# Changing a helical minibinder against a Bacteroidota RNA polymerase

The surface this binder covers is built mostly from helices, with a short loop at one edge. It mixes aromatic and aliphatic side chains with several acidic ones. It belongs to an RNA polymerase from Bacteroidota, and the sequence shown may be a single domain of that protein.

Target sequence: MRVVNISEEALLSGLKLGEETAFAKIYALHVKSIYAFVLKILKSPSISEDVVQEVFIKLWENAARIDTSTSIKPYVFTIARNLSLNIIRNAGREQWISDEIAAHAFDSAEDGLAFTQHRQTRQFLDHAIAQLPPKRREIYELCHGDGYTYKQAAQKLGIKDSTINSQMVKAIRSIKAYLIKNGALLLLFTLK

Starting binder: MTEDELKFYIWQKEILTKWAEKLKERMADNPDSDNNERDRRLLGAMQIIVQEATKAIKEYENE

This is the structural model for those sequences.
């Protein structure tokens, strides 16, 4: 036996009393694995960082009510799972997305290298953009990347405003389809 | 300390700096909130974590 050692019991007791050092130690022990878990579900480094913050805020807010027999790691992971699923559910108010993401996100157990995967998430978006036909990609990058209004992009490229609009609709649709297919759904929030 | 551990401490400092700034903004925007003493103590805990990460980074750089 010995699922929970004496130091974990002391950390939980300190946390329940609002001790900052107990919270700091619990955070340090678990933040890497929590971030990896959340990133595997959400695929967005920036959203995952926000979720990790919220996980530990909720731990802090609920600390006094934690049962002394509770194991800290499963407790913190439950918060992370619930917050991640809530974010997926809210993103999936666009009908058909949320349940499929949640199912896929929990299929593969994976090691905690997720804090270095920021580059891979960016690569999903870059690949989606690279799949666009060259002219459509140019239009998308002007409007989304460089902040041009549709009128400004039309002037720069010497084409009608209506062409810019139709190309952006098609670009956003194609990028959404790619991100959905590859399980990177929370990057959809980066599309207007 | 390994290079992966160094990257972790650098990332930890970055994320906690962002978190602390957001929390300070919320406290400034809601000065009468019942949660401000709790949140001040939470900022203190974050400072402890950042201080330990900073020390670890400095020790690595001095090797």
């Amino acid at each position: 036996m010995r699922v929970v050692n004496i130091s974990e019991e002391a950390l939980l007791s300190g946390l329940k009393l609002g001790e900052e050092t107990a919270f700091a130690k619990i955070y340090a022990l678990h933040v890497k694995s929590i971030y990896a878990f959340v990133l595997k579900i959400l695929k967005s480094p920036s959203i995952s960082e926000d979720v990790v913050q919220e996980v530990f805020i909720k731990l802090w807010e609920n600390a006094a009510r934690i049962d002394t027999s509770t194991s800290i790691k499963p407790y913190v992971f439950t918060i992370a799972r619930n917050l991640s699923l809530n974010i997926i559910r809210n993103a999936g108010r666009e009908q058909w997305i949320s349940d499929e993401i949640a199912a896929h996100a929990f299929d593969s157990a994976e090691d905690g290298l997720a804090f270095t995967q920021h580059r891979q998430t960016r690569q999903f978006l870059d690949h989606a953009i690279a799949q666009l036909p060259p002219k459509r990609r140019e239009i998308y990058e002007l409007c989304h990347g460089d902040g041009y209004t549709y009128k400004q992009a039309a002037q720069k490229l010497g084409i009608k405003d209506s062409t810019i609009n139709s190309q952006m609709v098609k670009a956003i649709r194609s990028i959404k389809a790619y991100l959905i297919k590859n399980g990177a759904l929370l990057l959809l929030f980066t599309l207007k | 300390m390994t290079e992966d551990e160094l990257k972790f401490y650098i990332w930890q400092k970055e994320i906690l700096t962002k978190w602390a700034e957001k929390l300070k903004e919320r406290m400034a925007d809601n000065p009468d909130s019942d949660n401000n003493e709790r949140d001040r103590r939470l900022l203190g805990a974050m400072q402890i974590i950042v201080q330990e990460a900073t020390k670890a980074i400095k020790e690595y750089e001095n090797e």

All structures and outcomes here come from computational prediction, and none from experiment.

The binder lays two helices on the target. From the first, Phe8, Trp11, Gln12, Leu16 and Trp19 meet the region around the target's Tyr27, Val31 and Tyr35, while Ile15 and Lys22 reach its Glu49 and Asp50. The second runs from the target's Trp60 and Glu61, past Phe23, to Ala24 and Tyr27. Each mutant is made from the best design so far, called the reference, and compared with it. The starting binder is the first reference.

## Gln12Leu and Arg38Lys

This mutant gives a large predicted loss. In the reference, the binder's Gln12 rests on the target's Tyr27, while Arg38 lies against Trp60, makes a backbone hydrogen bond with it and forms a salt bridge with Glu61. Leucine removes a polar amide, and lysine keeps the charge on a slimmer tip. The mutant has no reliable placement on the target, and the two changes cannot be judged separately.

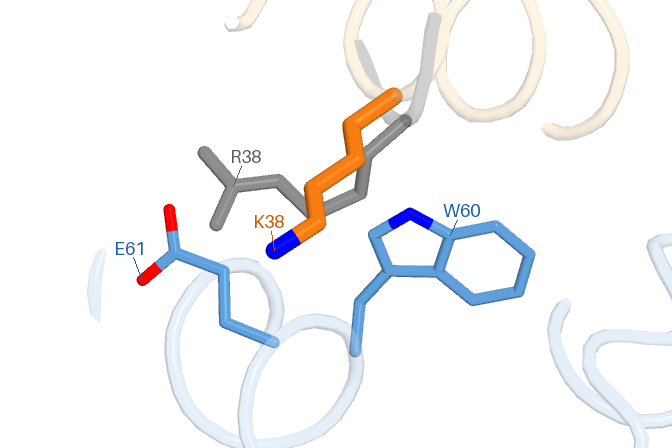
Arg38Lys beside the target's Trp60 and Glu61, with the old side chain in gray, the new one in orange and target residues in blue. Here and below, any dashes link polar atoms that lie close in one sampled model; the text counts only contacts that most of the models share.

## Arg41Met and Ile48Gln

The predicted loss is again large. The binder's Arg41 hydrogen-bonds to the backbone of the target's loop residue Gly18 and touches Glu20 and Trp60, while Ile48 covers Glu20, Thr21 and Ala24. Methionine cannot donate that bond, and glutamine makes a hydrophobic contact polar. Either could be responsible, and the mutant's position is too uncertain to tell.

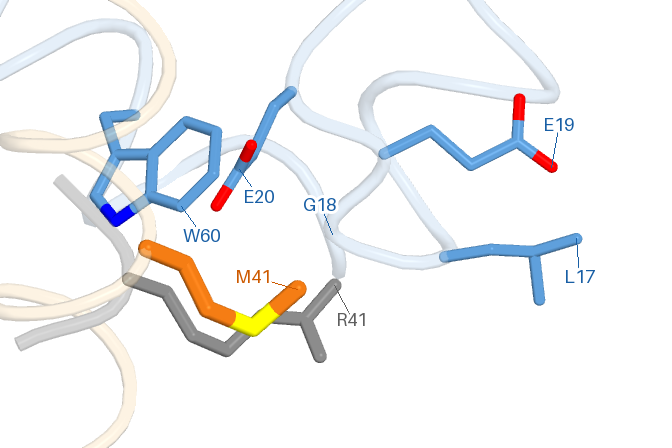
Arg41Met near the target's Gly18, Glu20 and Trp60.

## Arg38Ile

On its own, Arg38Ile brings a predicted loss, with no dependable bound arrangement. Isoleucine is short, branched and uncharged, so it cannot reproduce arginine's salt bridge to the target's Glu61. This edge of the site probably prefers a long, positive side chain.

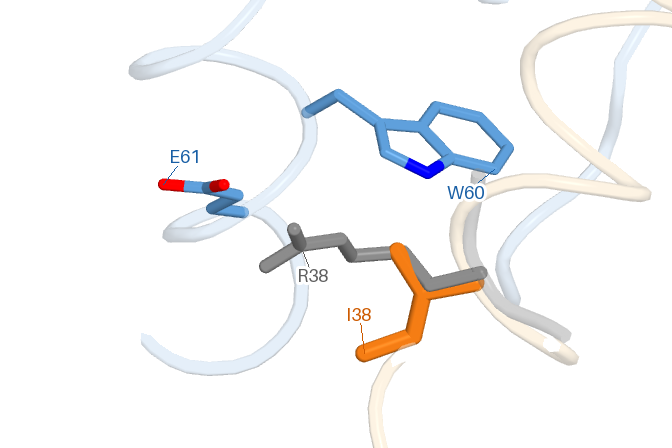
Arg38Ile with the target's Trp60 and Glu61.

## Leu42Ala

Trimming Leu42 to alanine produces a predicted loss. The binder's leucine sits against the target's Phe23 and Trp60, where an aliphatic side chain suits the aromatic rings. The mutant does not settle into a clear position, plausibly because a methyl group leaves that space underfilled.

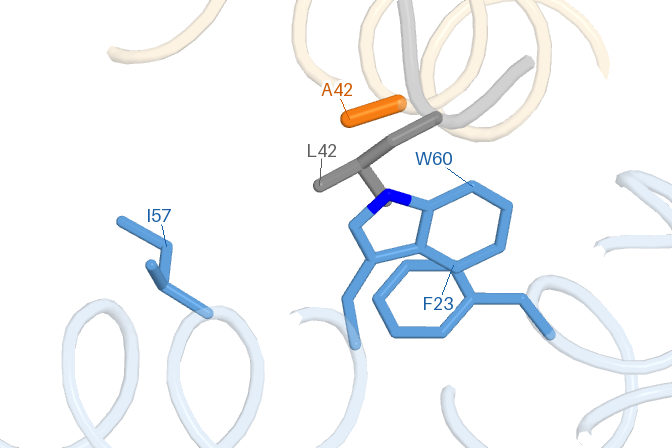
Leu42Ala among the target's Phe23, Ile57 and Trp60.

## Phe8Asp and Leu16Glu

A large predicted loss follows these changes. The binder's Phe8 lies on the target's Val31 and Lys32, and Leu16 lies on Tyr27. Both become carboxylates, which are costly to shield from water. That may explain why no convincing complex emerges, though neither change is tested alone.

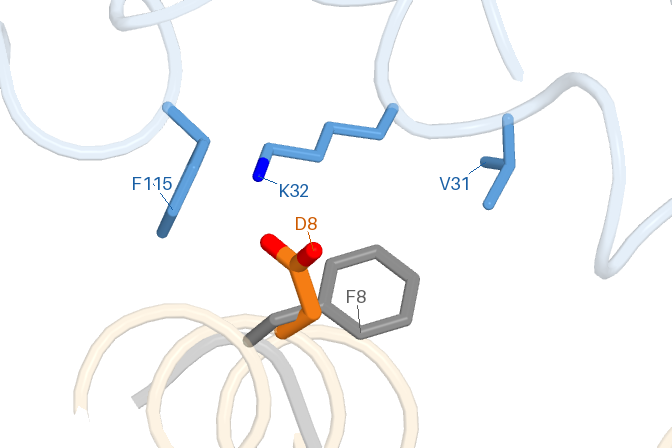
Phe8Asp near the target's Val31, Lys32 and Phe115, with the mutant overlaid on the reference's pose.

## Ala45Asn

This single change causes a large predicted loss. The binder's Ala45 fits against the target's Glu20 and Phe23, and the mutant's placement is unreliable. Alanine allows a helix to approach closely, so the larger, polar asparagine probably crowds the contact.

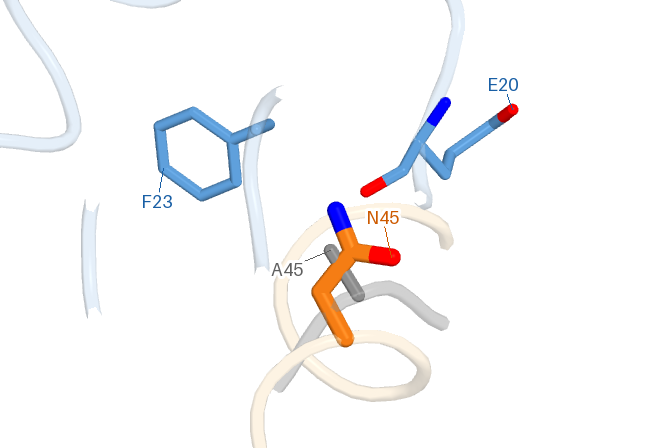
Ala45Asn facing the target's Glu20 and Phe23.

## Lys7Trp and Ile49Ala

The result is a predicted loss, with no well-defined position on the target. The binder's Lys7 has no lasting target contact, whereas Ile49 covers the target's Ala24 and Tyr27. Reduced hydrophobic packing at 49 is a reasonable explanation, but the bulky new tryptophan could also contribute.

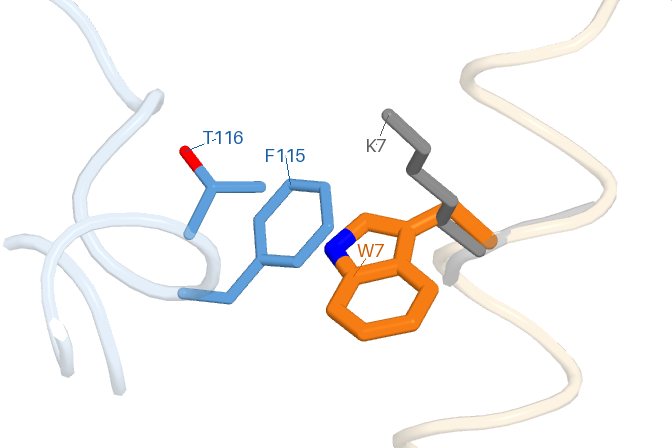
Lys7Trp near the target's Phe115 and Thr116, with the mutant overlaid on the reference's pose.

## Ile15Met and Ala45His

Together these give a large predicted loss and an uncertain placement. The binder's Ile15, which leans on the target's Glu49, becomes a more flexible methionine, and Ala45 acquires a ring next to the target's Glu20 and Phe23. Crowding at 45 would agree with the asparagine result, although the methionine's share is unknown.

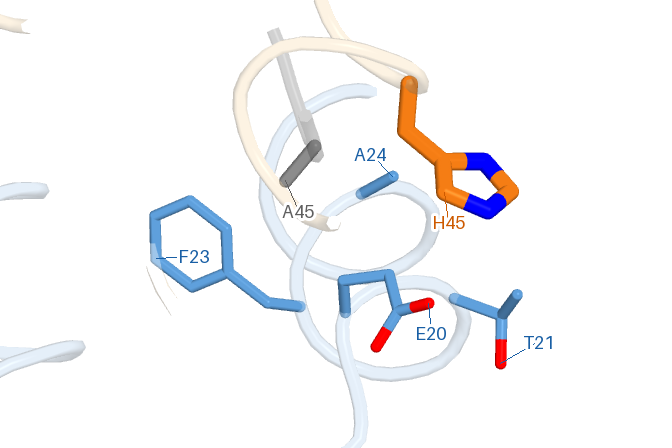
Ala45His beside the target's Glu20, Thr21, Phe23 and Ala24.

## Arg38Lys and Met46Tyr

This mutant gives a large predicted gain and becomes the reference. The binder's Lys38 keeps the backbone hydrogen bond with the target's Trp60 and bonds to the backbone of Glu61, replacing arginine's packing and salt bridge. Met46 had no lasting contact, while Tyr46 just grazes the target's Phe23, Gln53 and Ile57.

The first helix adjusts too. Gln12 gains a hydrogen bond to the target's Tyr27, and Trp19 exchanges Phe56 and Ile57 for contact with Val52 and a backbone hydrogen bond with Gln53. Trp11 leaves the target's Val31. The pair may seat the binder better, but neither change earns the credit alone. Since Arg38Lys also appeared in a large loss alongside Gln12Leu, its accompanying change evidently matters.

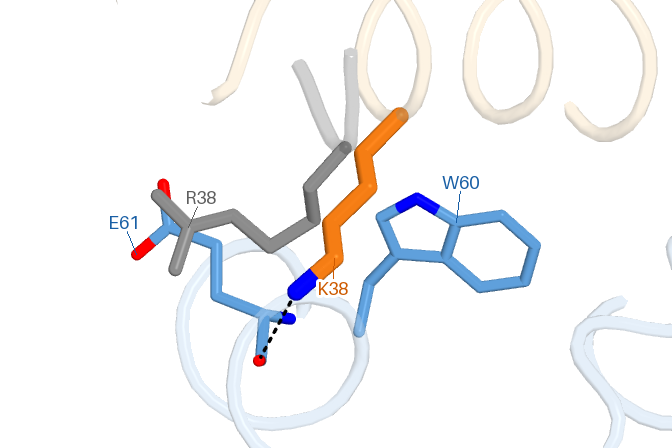
Arg38Lys next to the target's Trp60 and Glu61.

## Asp39Tyr

Asp39Tyr delivers a large predicted gain and is carried forward in the new reference. The binder's Asp39 held a negative charge close to the target's Glu61. Tyrosine instead lies against that glutamate and hydrogen-bonds to it, so the gain likely comes from replacing repulsion with a favorable contact.

Elsewhere, the binder's Arg26 moves its salt bridge from Glu61 to Glu54, Tyr46 gains a hydrogen bond to Gln53, and Arg41 loses contact with Trp60.

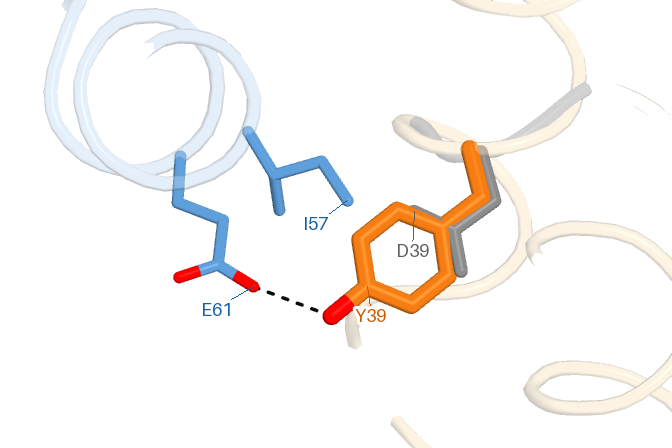
Asp39Tyr with the target's Ile57 and Glu61.

## Asn35Lys

The prediction is essentially unchanged, and the reference stays. The binder's Asn35 only brushes the target's Glu61, while lysine rests against it and forms a salt bridge. The added pairing brings no clear benefit, perhaps because Lys38 and Tyr39 already engage that residue.

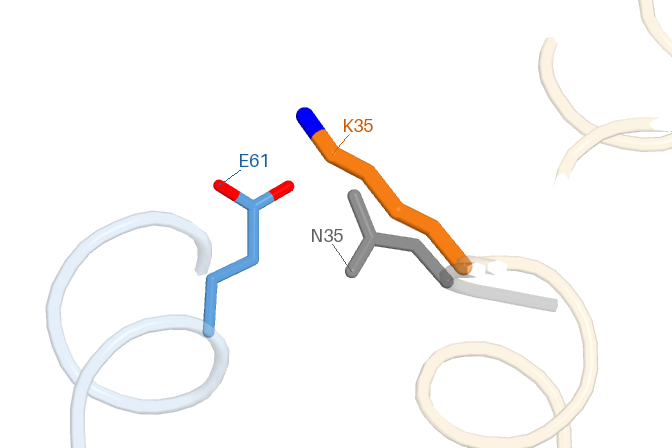
Asn35Lys near the target's Glu61.

## Gln12Asn and Ile49Ala

Shortening both side chains leads to a predicted loss. The binder's Asn12 preserves the packing and hydrogen bond with the target's Tyr27. Ala49 still touches Tyr27 but no longer reaches Ala24, and Tyr46 loses its bond to Gln53. New contacts from Leu16 to Tyr27 and from Trp19 to the Glu49 backbone do not compensate. Both mutants containing Ala49 lose ground, which suggests that bulk helps there, though neither isolates it.

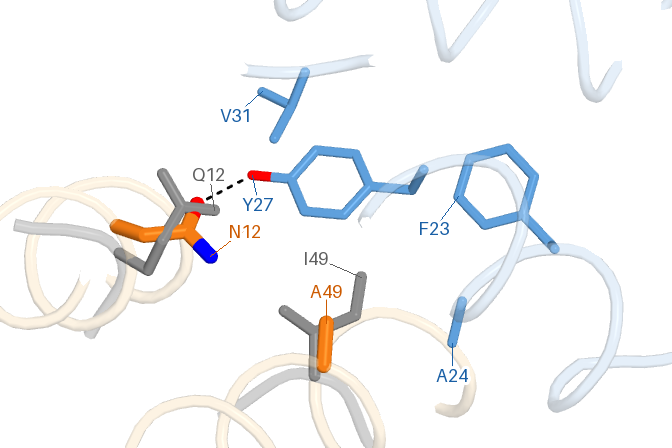
Ile49Ala and Gln12Asn around the target's Phe23, Ala24, Tyr27 and Val31.

## Glu25Lys

Reversing this charge makes no appreciable predicted difference, so it is not kept. Neither glutamate nor lysine at binder position 25 holds a contact with the target, which probably explains the tolerance.

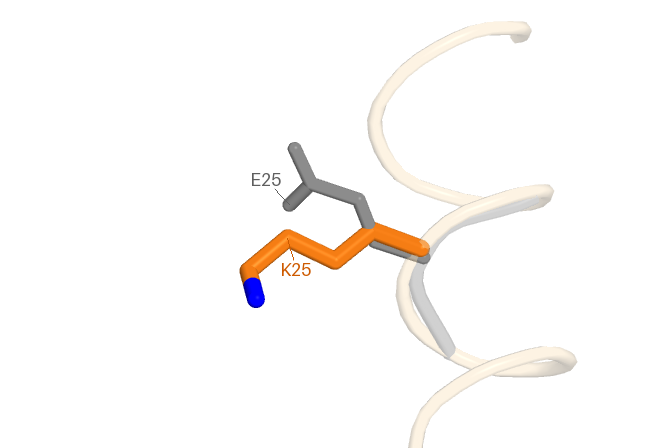
Glu25Lys, with no target residue close enough to draw.

## Gln47Arg

This mutant comes out about level with the reference, which is retained. Binder position 47 makes no lasting target contact before or after. Adding positive charge away from the acidic residues of the site seems to achieve little.

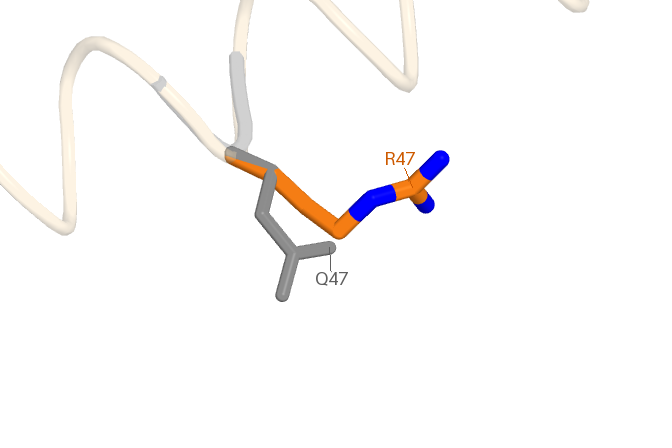
Gln47Arg, with no target residue within drawing range.

## Trp11Met and Tyr39His

Here the outcome is a predicted loss. The binder's Trp11 lies against the target's Tyr35 and hydrogen-bonds to Glu49, and methionine keeps neither contact. His39 retains the hydrogen bond to Glu61 but loses tyrosine's packing. Other contacts appear, including a salt bridge from the binder's Lys18 to Glu49, yet they apparently cannot make up for the two larger rings. Either change could account for the loss.

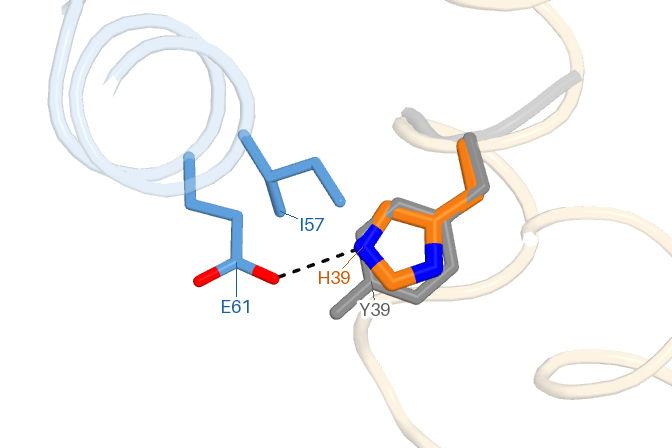
Tyr39His beside the target's Ile57 and Glu61.

## Trp19Thr and Ile49Val

These changes incur a large predicted loss. The binder's Trp19 spans the target's Tyr27, Val52 and Gln53, whereas threonine holds only Gln53. Gln12 also loses Tyr27, and Trp11 loses its bond to Glu49, although Leu16 now meets Tyr27 and Lys18 pairs with Glu49. Val49 keeps isoleucine's contacts with Ala24 and Tyr27, so the missing tryptophan is the likelier cause, though it is not tested alone.

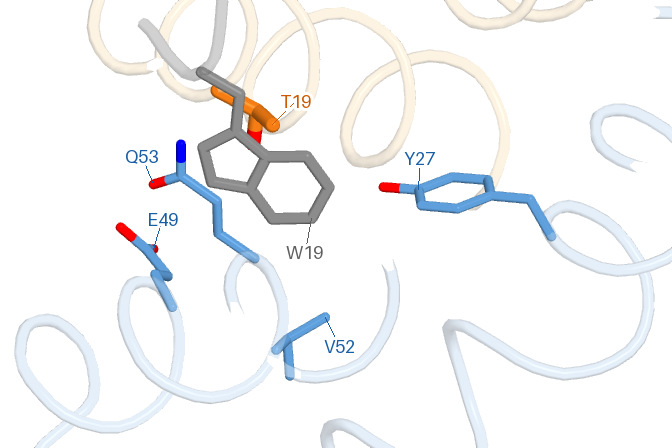
Trp19Thr among the target's Tyr27, Glu49, Val52 and Gln53.

## Leu42Phe

Enlarging Leu42 results in a large predicted loss. Phenylalanine keeps the binder's contacts with the target's Phe23, Ile57 and Trp60 and adds Phe56, so the contacts do not explain the outcome. Since alanine also fared worse, this spot may need leucine's particular size and shape.

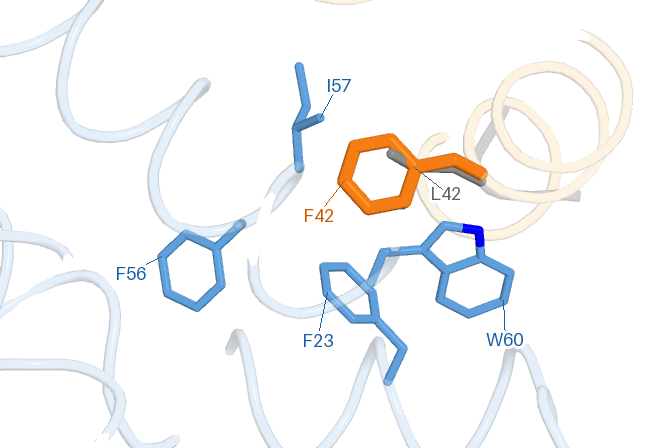
Leu42Phe against the target's Phe23, Phe56, Ile57 and Trp60.

## The resulting design

The best design carries Arg38Lys, Asp39Tyr and Met46Tyr. It shows a large predicted gain over the starting binder, and its interface is modelled with confidence.

Final binder: MTEDELKFYIWQKEILTKWAEKLKERMADNPDSDNNEKYRRLLGAYQIIVQEATKAIKEYENE

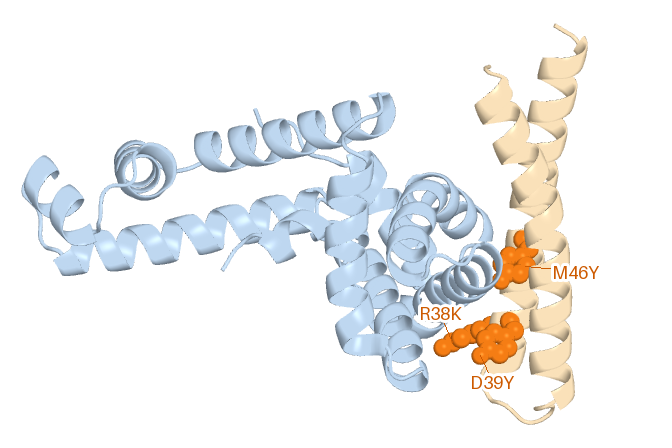
The whole final complex, with the target in pale blue, the binder in pale orange and the side chains that differ from the start as orange spheres.

## What this target wants

The predictions favor a closely fitted hydrophobic center. On the binder's second helix, that means leucine at 42 against the target's Phe23, Ile57 and Trp60, and a small alanine at 45. Less directly, they support isoleucines at 48 and 49 over the target's Ala24. On the first helix, the evidence comes from paired changes and favors large aromatics at 8, 11 and 19, with an amide at 12 bonding to the target's Tyr27.

Around this center, the predictions favor hydrogen-bond donors and positive side chains. The clearest case is Tyr39 against the target's Glu61. Lys38 and Tyr46 are favored as a pair, Arg41 bonds to the target's Gly18 backbone, and Lys22 and Arg26 pair with its Asp50 and Glu54.

They disfavor negative charge beside the target's Glu61, isoleucine at binder position 38, extra bulk at 42 or 45, and shrinking or charging the hydrophobic contacts. Added positive charge at 25, 35 or 47 brings no predicted gain.